# Shaping a nanobody against a SUKH-3 immunity protein

A glutamate on one of the target's strands stands out at this site: the starting nanobody's CDR2 loop gathers around it, offering hydrogen bonds and a salt bridge. The target is the SUKH-3 immunity protein of a toxin-antitoxin system.

Target sequence: MDRRELRNILLHTGLSPEAFELEDVHEHVPLPPDFWFLRGSSGGRWEIGLYERGVYDVREIHDTEDAACRALHHALTGRPAPS

Starting nanobody (VHH): EVQLVESGGGLVQPGGSLRLSCAASGFKLFILTTYWVRQAPGKGLEWVSEISLGGRYTKYPDSVKGRFTISRDNAKNTLYLQMNSLRPEDTAVYYCAKGLTLLGPGDFDYRGQGTLVTVSS

A model of the two together, with the target as the first chain:
């Protein structure tokens, strides 16, 4: 699963488009005050975490985009991502 | 399905205290910013507290600041409102609501039925 697939899944669950940010795929200008994010990091790894009023709080780091996308889906919905 | 259930309302004398609860099911409540709002008889909705999705920030209007405290229990998936020094003007139906979709496309589609607080002698 990549970020584009994740975006489509999350939008179809009725979640506000402004509740999450996916680097290069689903971003807002201006930034919403609070959201979950998924972004690339050094070493080809992927971060997910919370943004609150200017503060980024990285919660998990994953070795692949697929793993990060599945983790964020679970964080936002409480369910495993579809296969 | 997404469901929010408010409880803890009742009749209380001025100066009294109540603790409201909002239990969520069908989603993790604290993945989004959460709110308490109220509607007094014959009036519109008034925002009365907010807690950010990570819990780092809380916010109150001047009308309740210092008297009301929003809090949460992530393990119980429950939002709370501690109301102290209650006044007759605090009489309202109190609702919890979630996140950016709280008042999103369908405003109050994600609020519960509310809990009535009556402050009277």
């Amino acid at each position: 699963m990549d970020r584009r697939e994740l975006r489509n899944i999350l939008l179809h669950t009725g979640l506000s488009p402004e509740a999450f940010e996916l680097e290069d795929v689903h971003e807002h200008v201006p930034l919403p005050p609070d959201f979950w994010f998924l972004r690339g990091s050094s070493g080809g790894r992927w971060e997910i975490g919370l943004y609150e009023r200017g503060v980024y709080d990285v919660r998990e780091i994953h070795d692949t985009e697929d793993a990060a996308c599945r983790a964020l889906h679970h964080a936002l919905t409480g369910r495993p991502a579809p296969s | 399905e997404v469901q929010l259930v408010e409880s803890g309302g009742g009749l209380v004398q001025p100066g009294g205290s109540l603790r409201l609860s909002c239990a969520a099911s069908g989603f993790k409540l604290f993945i989004l910013t959460t709110y308490w709002v109220r509607q007094a008889p014959g009036k519109g909705l008034e925002w009365v507290s907010e807690i950010s999705l990570g819990g780092r920030y809380t916010k109150y209007p001047d009308s309740v600041k210092g008297r009301f405290t929003i809090s949460r229990d992530n393990a119980k998936n429950t939002l709370y409102l501690q109301m102290n020094s209650l006044r007759p003007e605090d009489t309202a139906v109190y609702y919890c609501a979630k996140g950016l979709t709280l008042l999103g496309p369908g405003d109050f589609d994600y609020r519960g039925q509310g809990t009535l607080v009556t402050v009277s002698s």

All structures and binding effects here are computed, and none has been tested experimentally. Numbering is sequential along each chain and follows no antibody scheme. Every mutation is made in the binder, and each design is built on the running best and compared with it.

## Design 1

Are G to S at position 26 and T to N at position 101 together affinity-enhancing, affinity-reducing or neutral?

Prediction: Affinity-reducing. Binder G26 has no steady contact, and T101 only grazes target G14. The variant cannot be placed reliably, and such sparse contacts do not explain why.

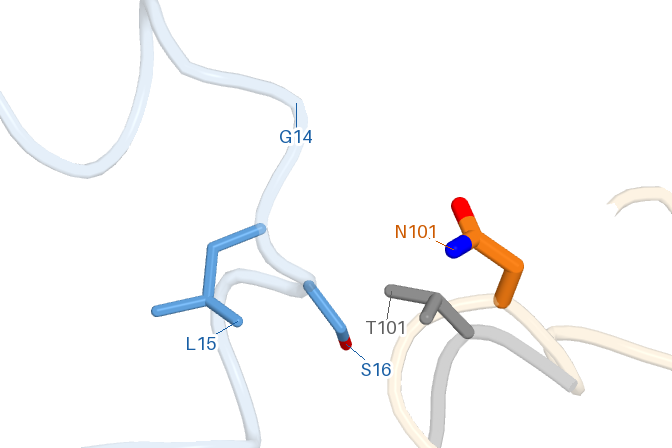
T to N at position 101, overlaid on the earlier pose, with the old side chain gray, the new one orange and target G14, L15 and S16 blue. In every panel, a dashed line is a polar contact in that particular model; the discussion ignores those that don't recur across predictions.

## Design 2

Does G to H at position 54 make a stronger or weaker binder than the running best?

Prediction: Weaker. Binder G54 makes a backbone hydrogen bond to target E52. With histidine the pose becomes uncertain, perhaps because the loop depends on glycine's small size and flexibility.

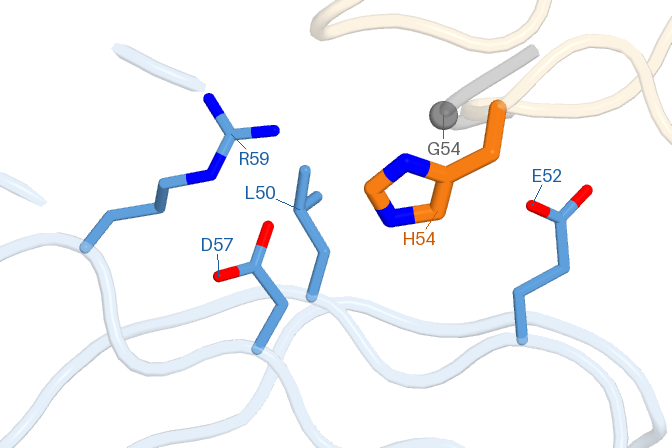
G to H at position 54, near target L50, E52 and D57.

## Design 3

Any binding penalty from I to F at position 31 with S to H at position 52?

Prediction: Yes, a penalty. Binder I31 touches target L76 and makes a backbone hydrogen bond to W36, while binder S52 hydrogen-bonds to target E52. No dependable pose remains, and either ring could be crowding the interface.

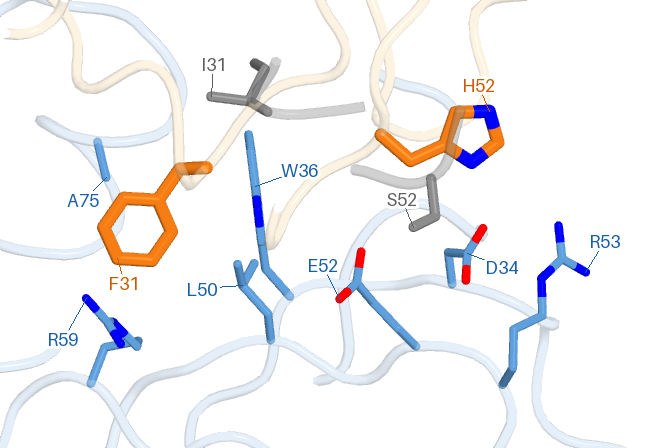
I to F at position 31 and S to H at position 52, near target W36 and E52.

## Design 4

What is the binding outcome of L to I at position 53?

Prediction: Improved binding. Isoleucine keeps leucine's contacts with target D34, F35 and L50 and adds a backbone hydrogen bond to D34. Binder E50 also no longer sits close to the like charge of target D34. Branching nearer the backbone may seat the loop better, and I53 is carried forward.

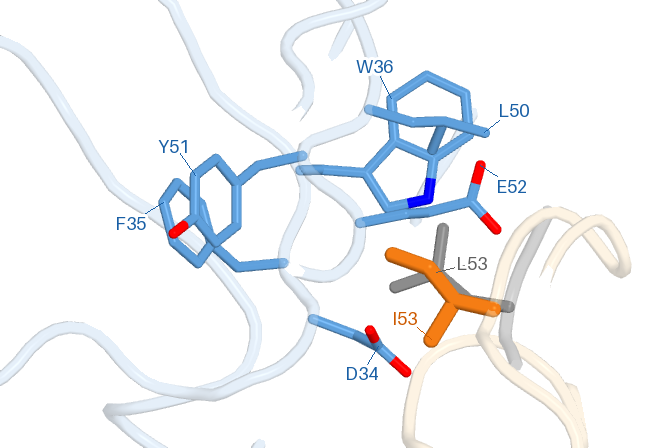
L to I at position 53, near target D34, F35 and L50.

## Design 5

Better, worse or a tie: I to V at position 53 with Y to M at position 57?

Prediction: Far worse. Binder I53 nestles against target D34, F35 and L50, and binder Y57 against target R53. The variant has no clear placement, possibly because valine fills less space or methionine lacks a flat ring.

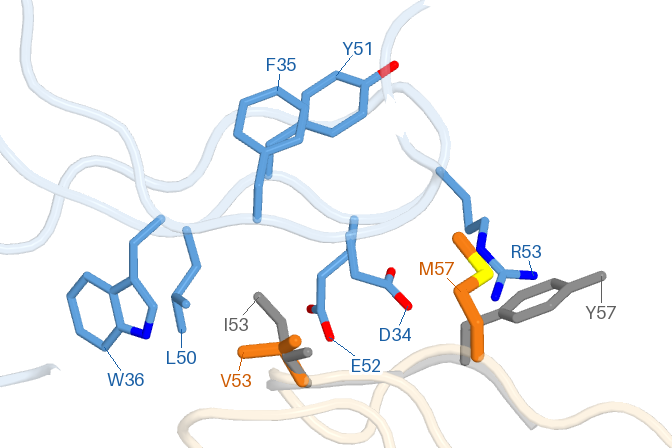
I to V at position 53 and Y to M at position 57, near target F35, L50 and R53.

## Design 6

Does binding survive I to K at position 31 and G to N at position 54 intact?

Prediction: No, it weakens greatly. Binder I31 meets target L76, and binder G54 bonds to target E52. A charge beside leucine or added bulk in the loop could explain why the variant's pose is unresolved.

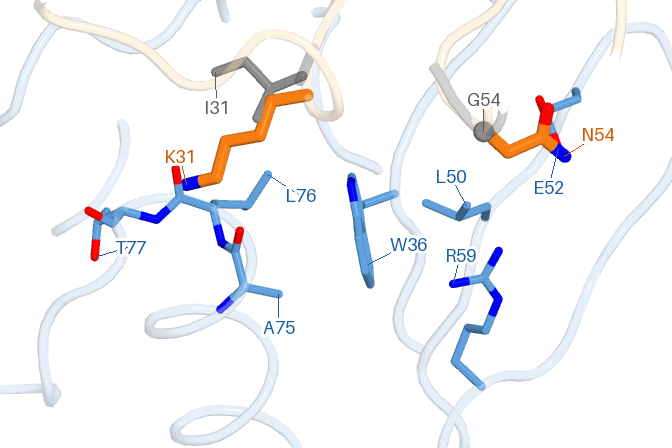
I to K at position 31 and G to N at position 54, overlaid on the earlier pose near target E52 and L76.

## Design 7

Do L to E at position 32 and T to G at position 33 enhance affinity, reduce it or leave it alone?

Prediction: They reduce it sharply. Binder L32 only brushes target S16 and A19, and its replacement rests against target L15. Glycine loses the hydrogen bond from binder T33 to target D34. That loss may matter, as may putting an acid against leucine.

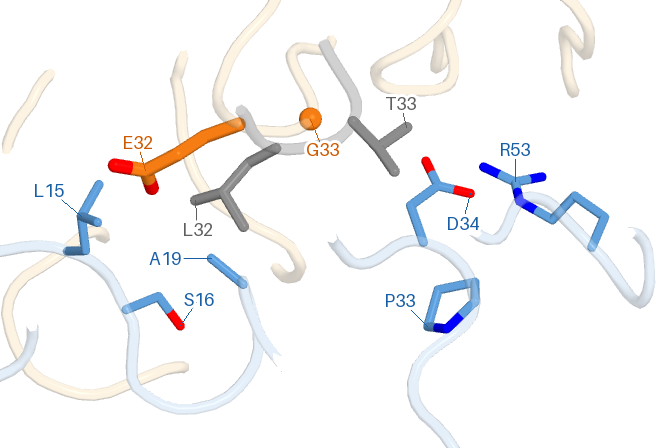
L to E at position 32 and T to G at position 33, near target L15 and D34.

## Design 8

Is the binder stronger or weaker with L to Y at position 103?

Prediction: Neither, about on par with the running best. Neither side chain makes steady contact with the target, and L103 stays.

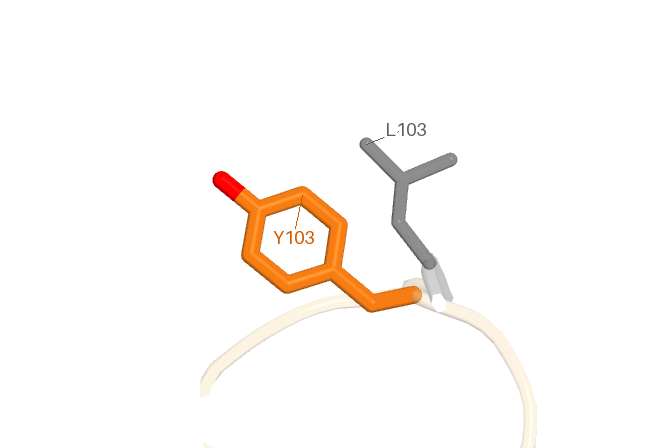
L to Y at position 103, with no target residue close enough to draw.

## Design 9

Is there a binding penalty for T to E at position 33 with I to Y at position 53?

Prediction: Yes, a large one. Both original residues hydrogen-bond to target D34, and the variant finds no convincing fit. Glutamate may repel that aspartate, and tyrosine may overfill the space beside target F35 and L50.

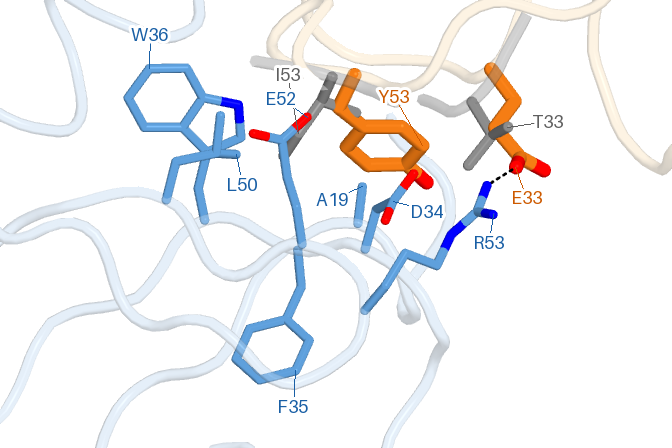
T to E at position 33 and I to Y at position 53, near target D34, F35 and L50.

## Design 10

How does binding fare with I to H at position 53?

Prediction: Severely impaired. Isoleucine's fit against target D34, F35 and L50 gives way to an uncertain pose. This lone mutation suggests that a flat, polar ring suits the largely hydrophobic patch poorly.

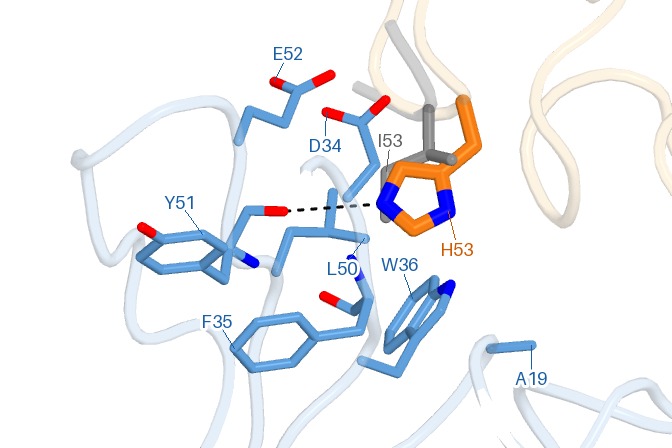
I to H at position 53, near target D34, F35 and L50.

## Design 11

Is T to H at position 33 with R to F at position 56 better, worse or a tie?

Prediction: Much worse. Binder T33 hydrogen-bonds to target D34, and binder R56 has a backbone bond to target E52. The variant cannot be positioned with confidence, perhaps through crowding or the loss of positive charge near an acidic surface.

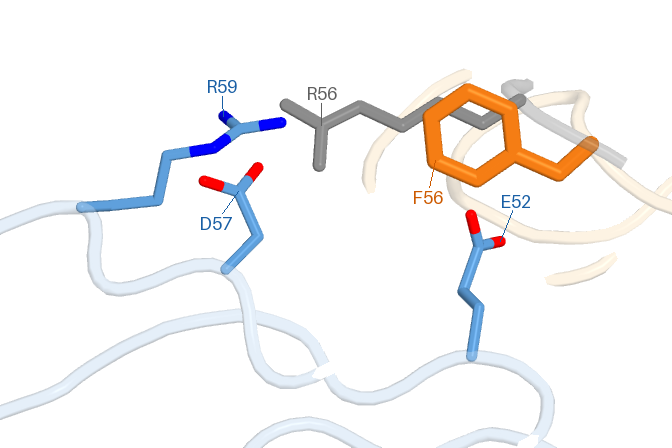
R to F at position 56, near target E52, D57 and R59.

## Design 12

Does binding stay intact after G to H at position 54 and R to Y at position 56?

Prediction: No, it weakens sharply. Both original residues make backbone hydrogen bonds to target E52, and no reliable complex emerges without them. H54 is already unfavorable alone, so tyrosine's share is unclear.

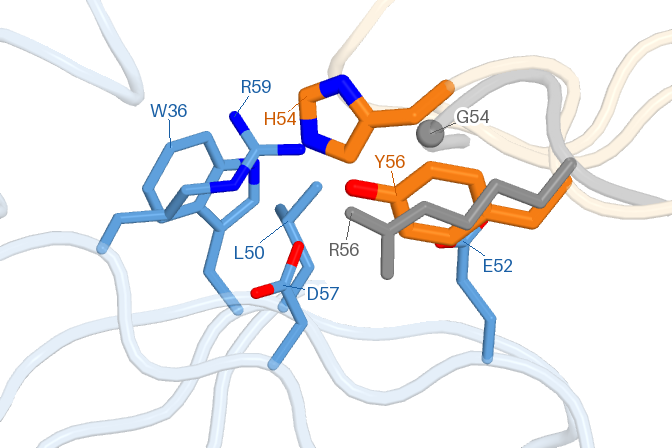
G to H at position 54 and R to Y at position 56, overlaid on the earlier pose near target E52 and D57.

## Design 13

Is G to T at position 54 with L to I at position 100 affinity-enhancing, affinity-reducing or neutral?

Prediction: Affinity-reducing. Binder T54 keeps the backbone bond to target E52 and adds hydrogen bonding and packing there. Binder I100 reaches target S16 and A19 as well as E18.

However, the pose shifts. Binder I31 gains a backbone bond to target W36, and binder I53 switches its own from target D34 to E52. Binder G55 and R56 lose theirs to target E52, and binder E50 again approaches target D34. These costs plausibly outweigh the local gains.

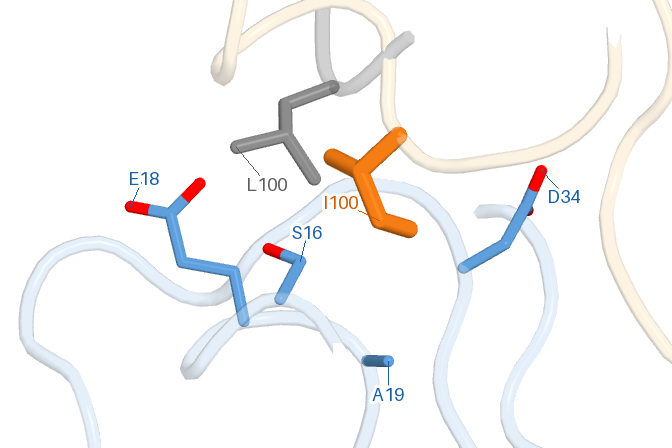
L to I at position 100, near target S16, E18 and A19.

## Design 14

Do I to V at position 31 and L to F at position 102 give a stronger or weaker binder?

Prediction: Stronger. Valine touches target L76 as isoleucine does, and binder position 102 has no steady contact either way. The contacts do not explain the gain. Both mutations join the running best.

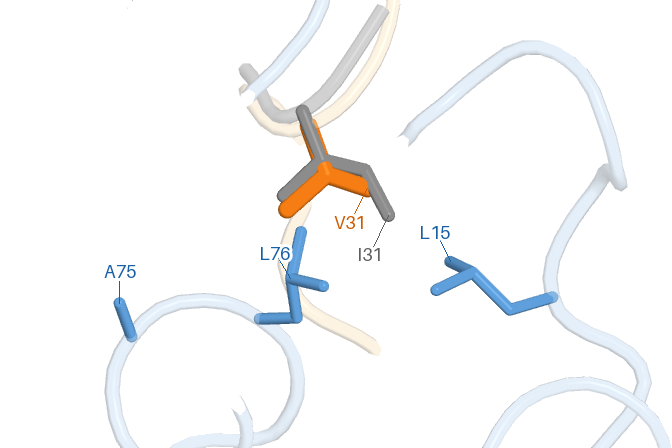
I to V at position 31, near target L15, A75 and L76.

## Design 15

Any cost to binding from R to L at position 56 with L to H at position 100?

Prediction: Yes, a heavy one. Binder L56 keeps the backbone bond to target E52 and lies against it, but carries no charge. Histidine loses leucine's contact with target E18, while binder T101 picks up target P33. Either the lost charge or the lost contact could be responsible.

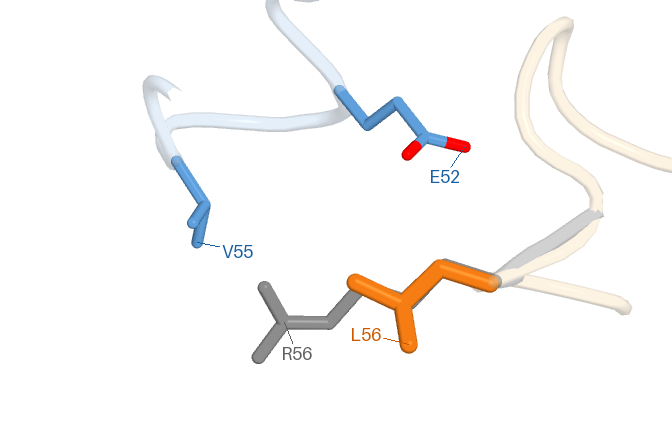
R to L at position 56, near target E52 and V55.

## Design 16

What happens to binding with E to R at position 50?

Prediction: It is greatly impaired. Binder E50 forms a salt bridge with target R53. Reversing the charge probably turns attraction into repulsion, and the variant has no trustworthy pose.

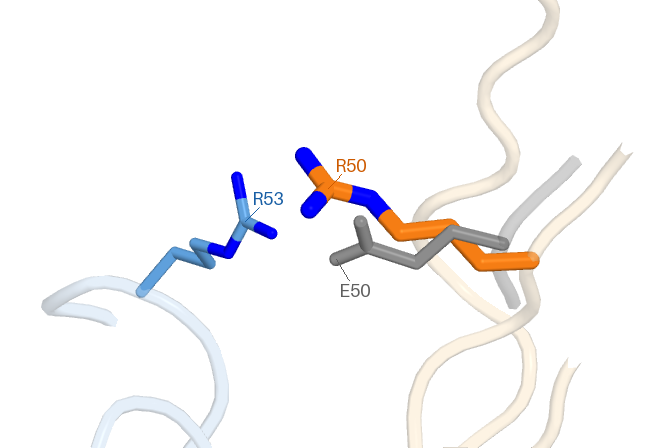
E to R at position 50, near target R53.

## Design 17

Which fits S to Y at position 52 with R to Y at position 56: better, worse or tie?

Prediction: Worse, by a wide margin. Binder S52 and R56 both hydrogen-bond to target E52. The new placement is uncertain, and the bulky rings may keep the loop from closing around that glutamate.

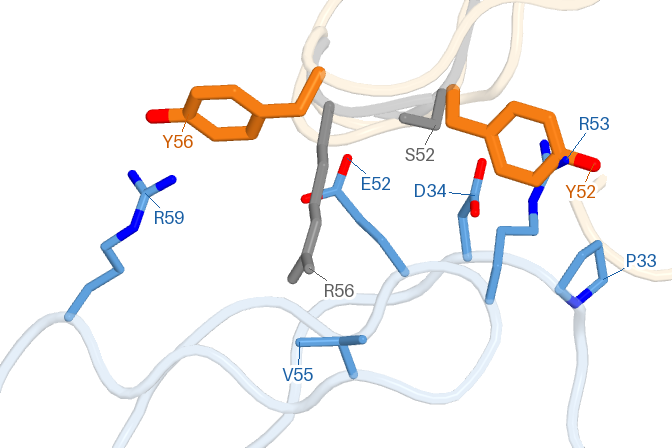
S to Y at position 52 and R to Y at position 56, overlaid on the earlier pose near target D34, E52 and R53.

## Design 18

Does binding come through Y to T at position 57 intact?

Prediction: No, it weakens greatly. Binder Y57 lies against target R53, and with threonine no clear binding mode appears. A short side chain probably cannot replace the broad surface that a ring offers arginine.

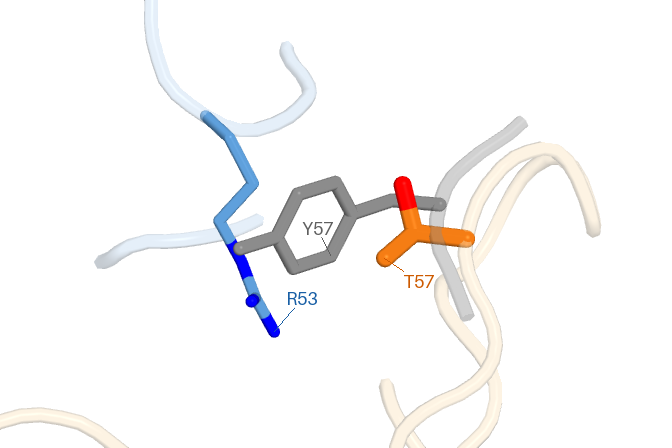
Y to T at position 57, near target R53.

## Design 19

Are F to N at position 30 and L to Y at position 32 affinity-enhancing, affinity-reducing or neutral as a pair?

Prediction: Affinity-enhancing. Binder F30 has no steady partner, whereas N30 makes a backbone hydrogen bond to target W36. Binder L32 touches target S16 and A19, while tyrosine lies along L15 and S16 and hydrogen-bonds to the S16 backbone. Either mutation may supply the gain, and both are kept.

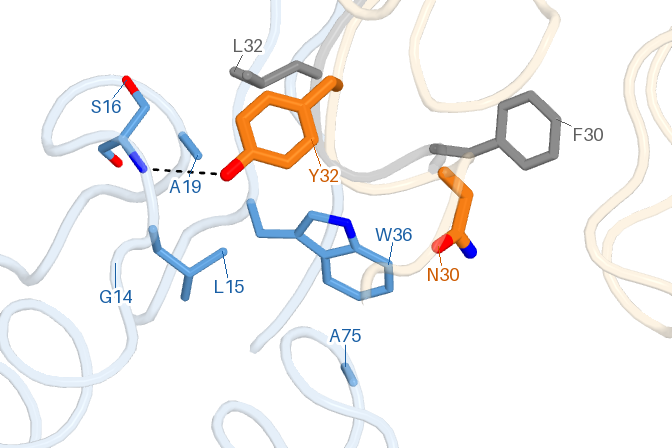
F to N at position 30 and L to Y at position 32, near target L15, S16 and W36.

## Which design is best overall?

Design 19 is predicted to bind far better than the start. It carries N30, V31, Y32, I53 and F102.

Final sequence: EVQLVESGGGLVQPGGSLRLSCAASGFKLNVYTTYWVRQAPGKGLEWVSEISIGGRYTKYPDSVKGRFTISRDNAKNTLYLQMNSLRPEDTAVYYCAKGLTFLGPGDFDYRGQGTLVTVSS

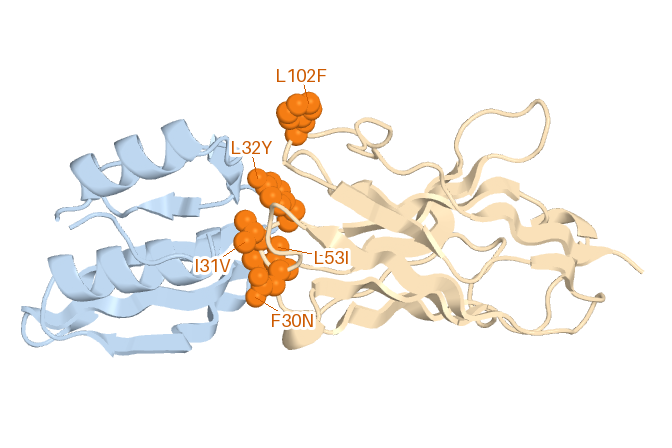
The final complex, with the target pale blue, the binder pale orange and side chains that differ from the start as orange spheres.

## What does this target want from a binder?

The predictions favor a CDR2 that wraps target E52, with small S52, G54 and G55 supplying hydrogen bonds and R56 a positive charge. Target R53 is best met by acidic E50 and aromatic Y57. Against target D34, F35 and L50, isoleucine is the best side chain tried at binder position 53.

In CDR1, they favor T33 bonding to target D34, a small hydrophobic V31 against target L76, and the N30 and Y32 pair reaching target W36, L15 and S16.

They disfavor a positive charge at binder position 50, histidine at 53, replacing glycine at 54 and shortening Y57. Rings at 52 or 56 and replacements for T33 also fare poorly, though that evidence comes only from paired mutations.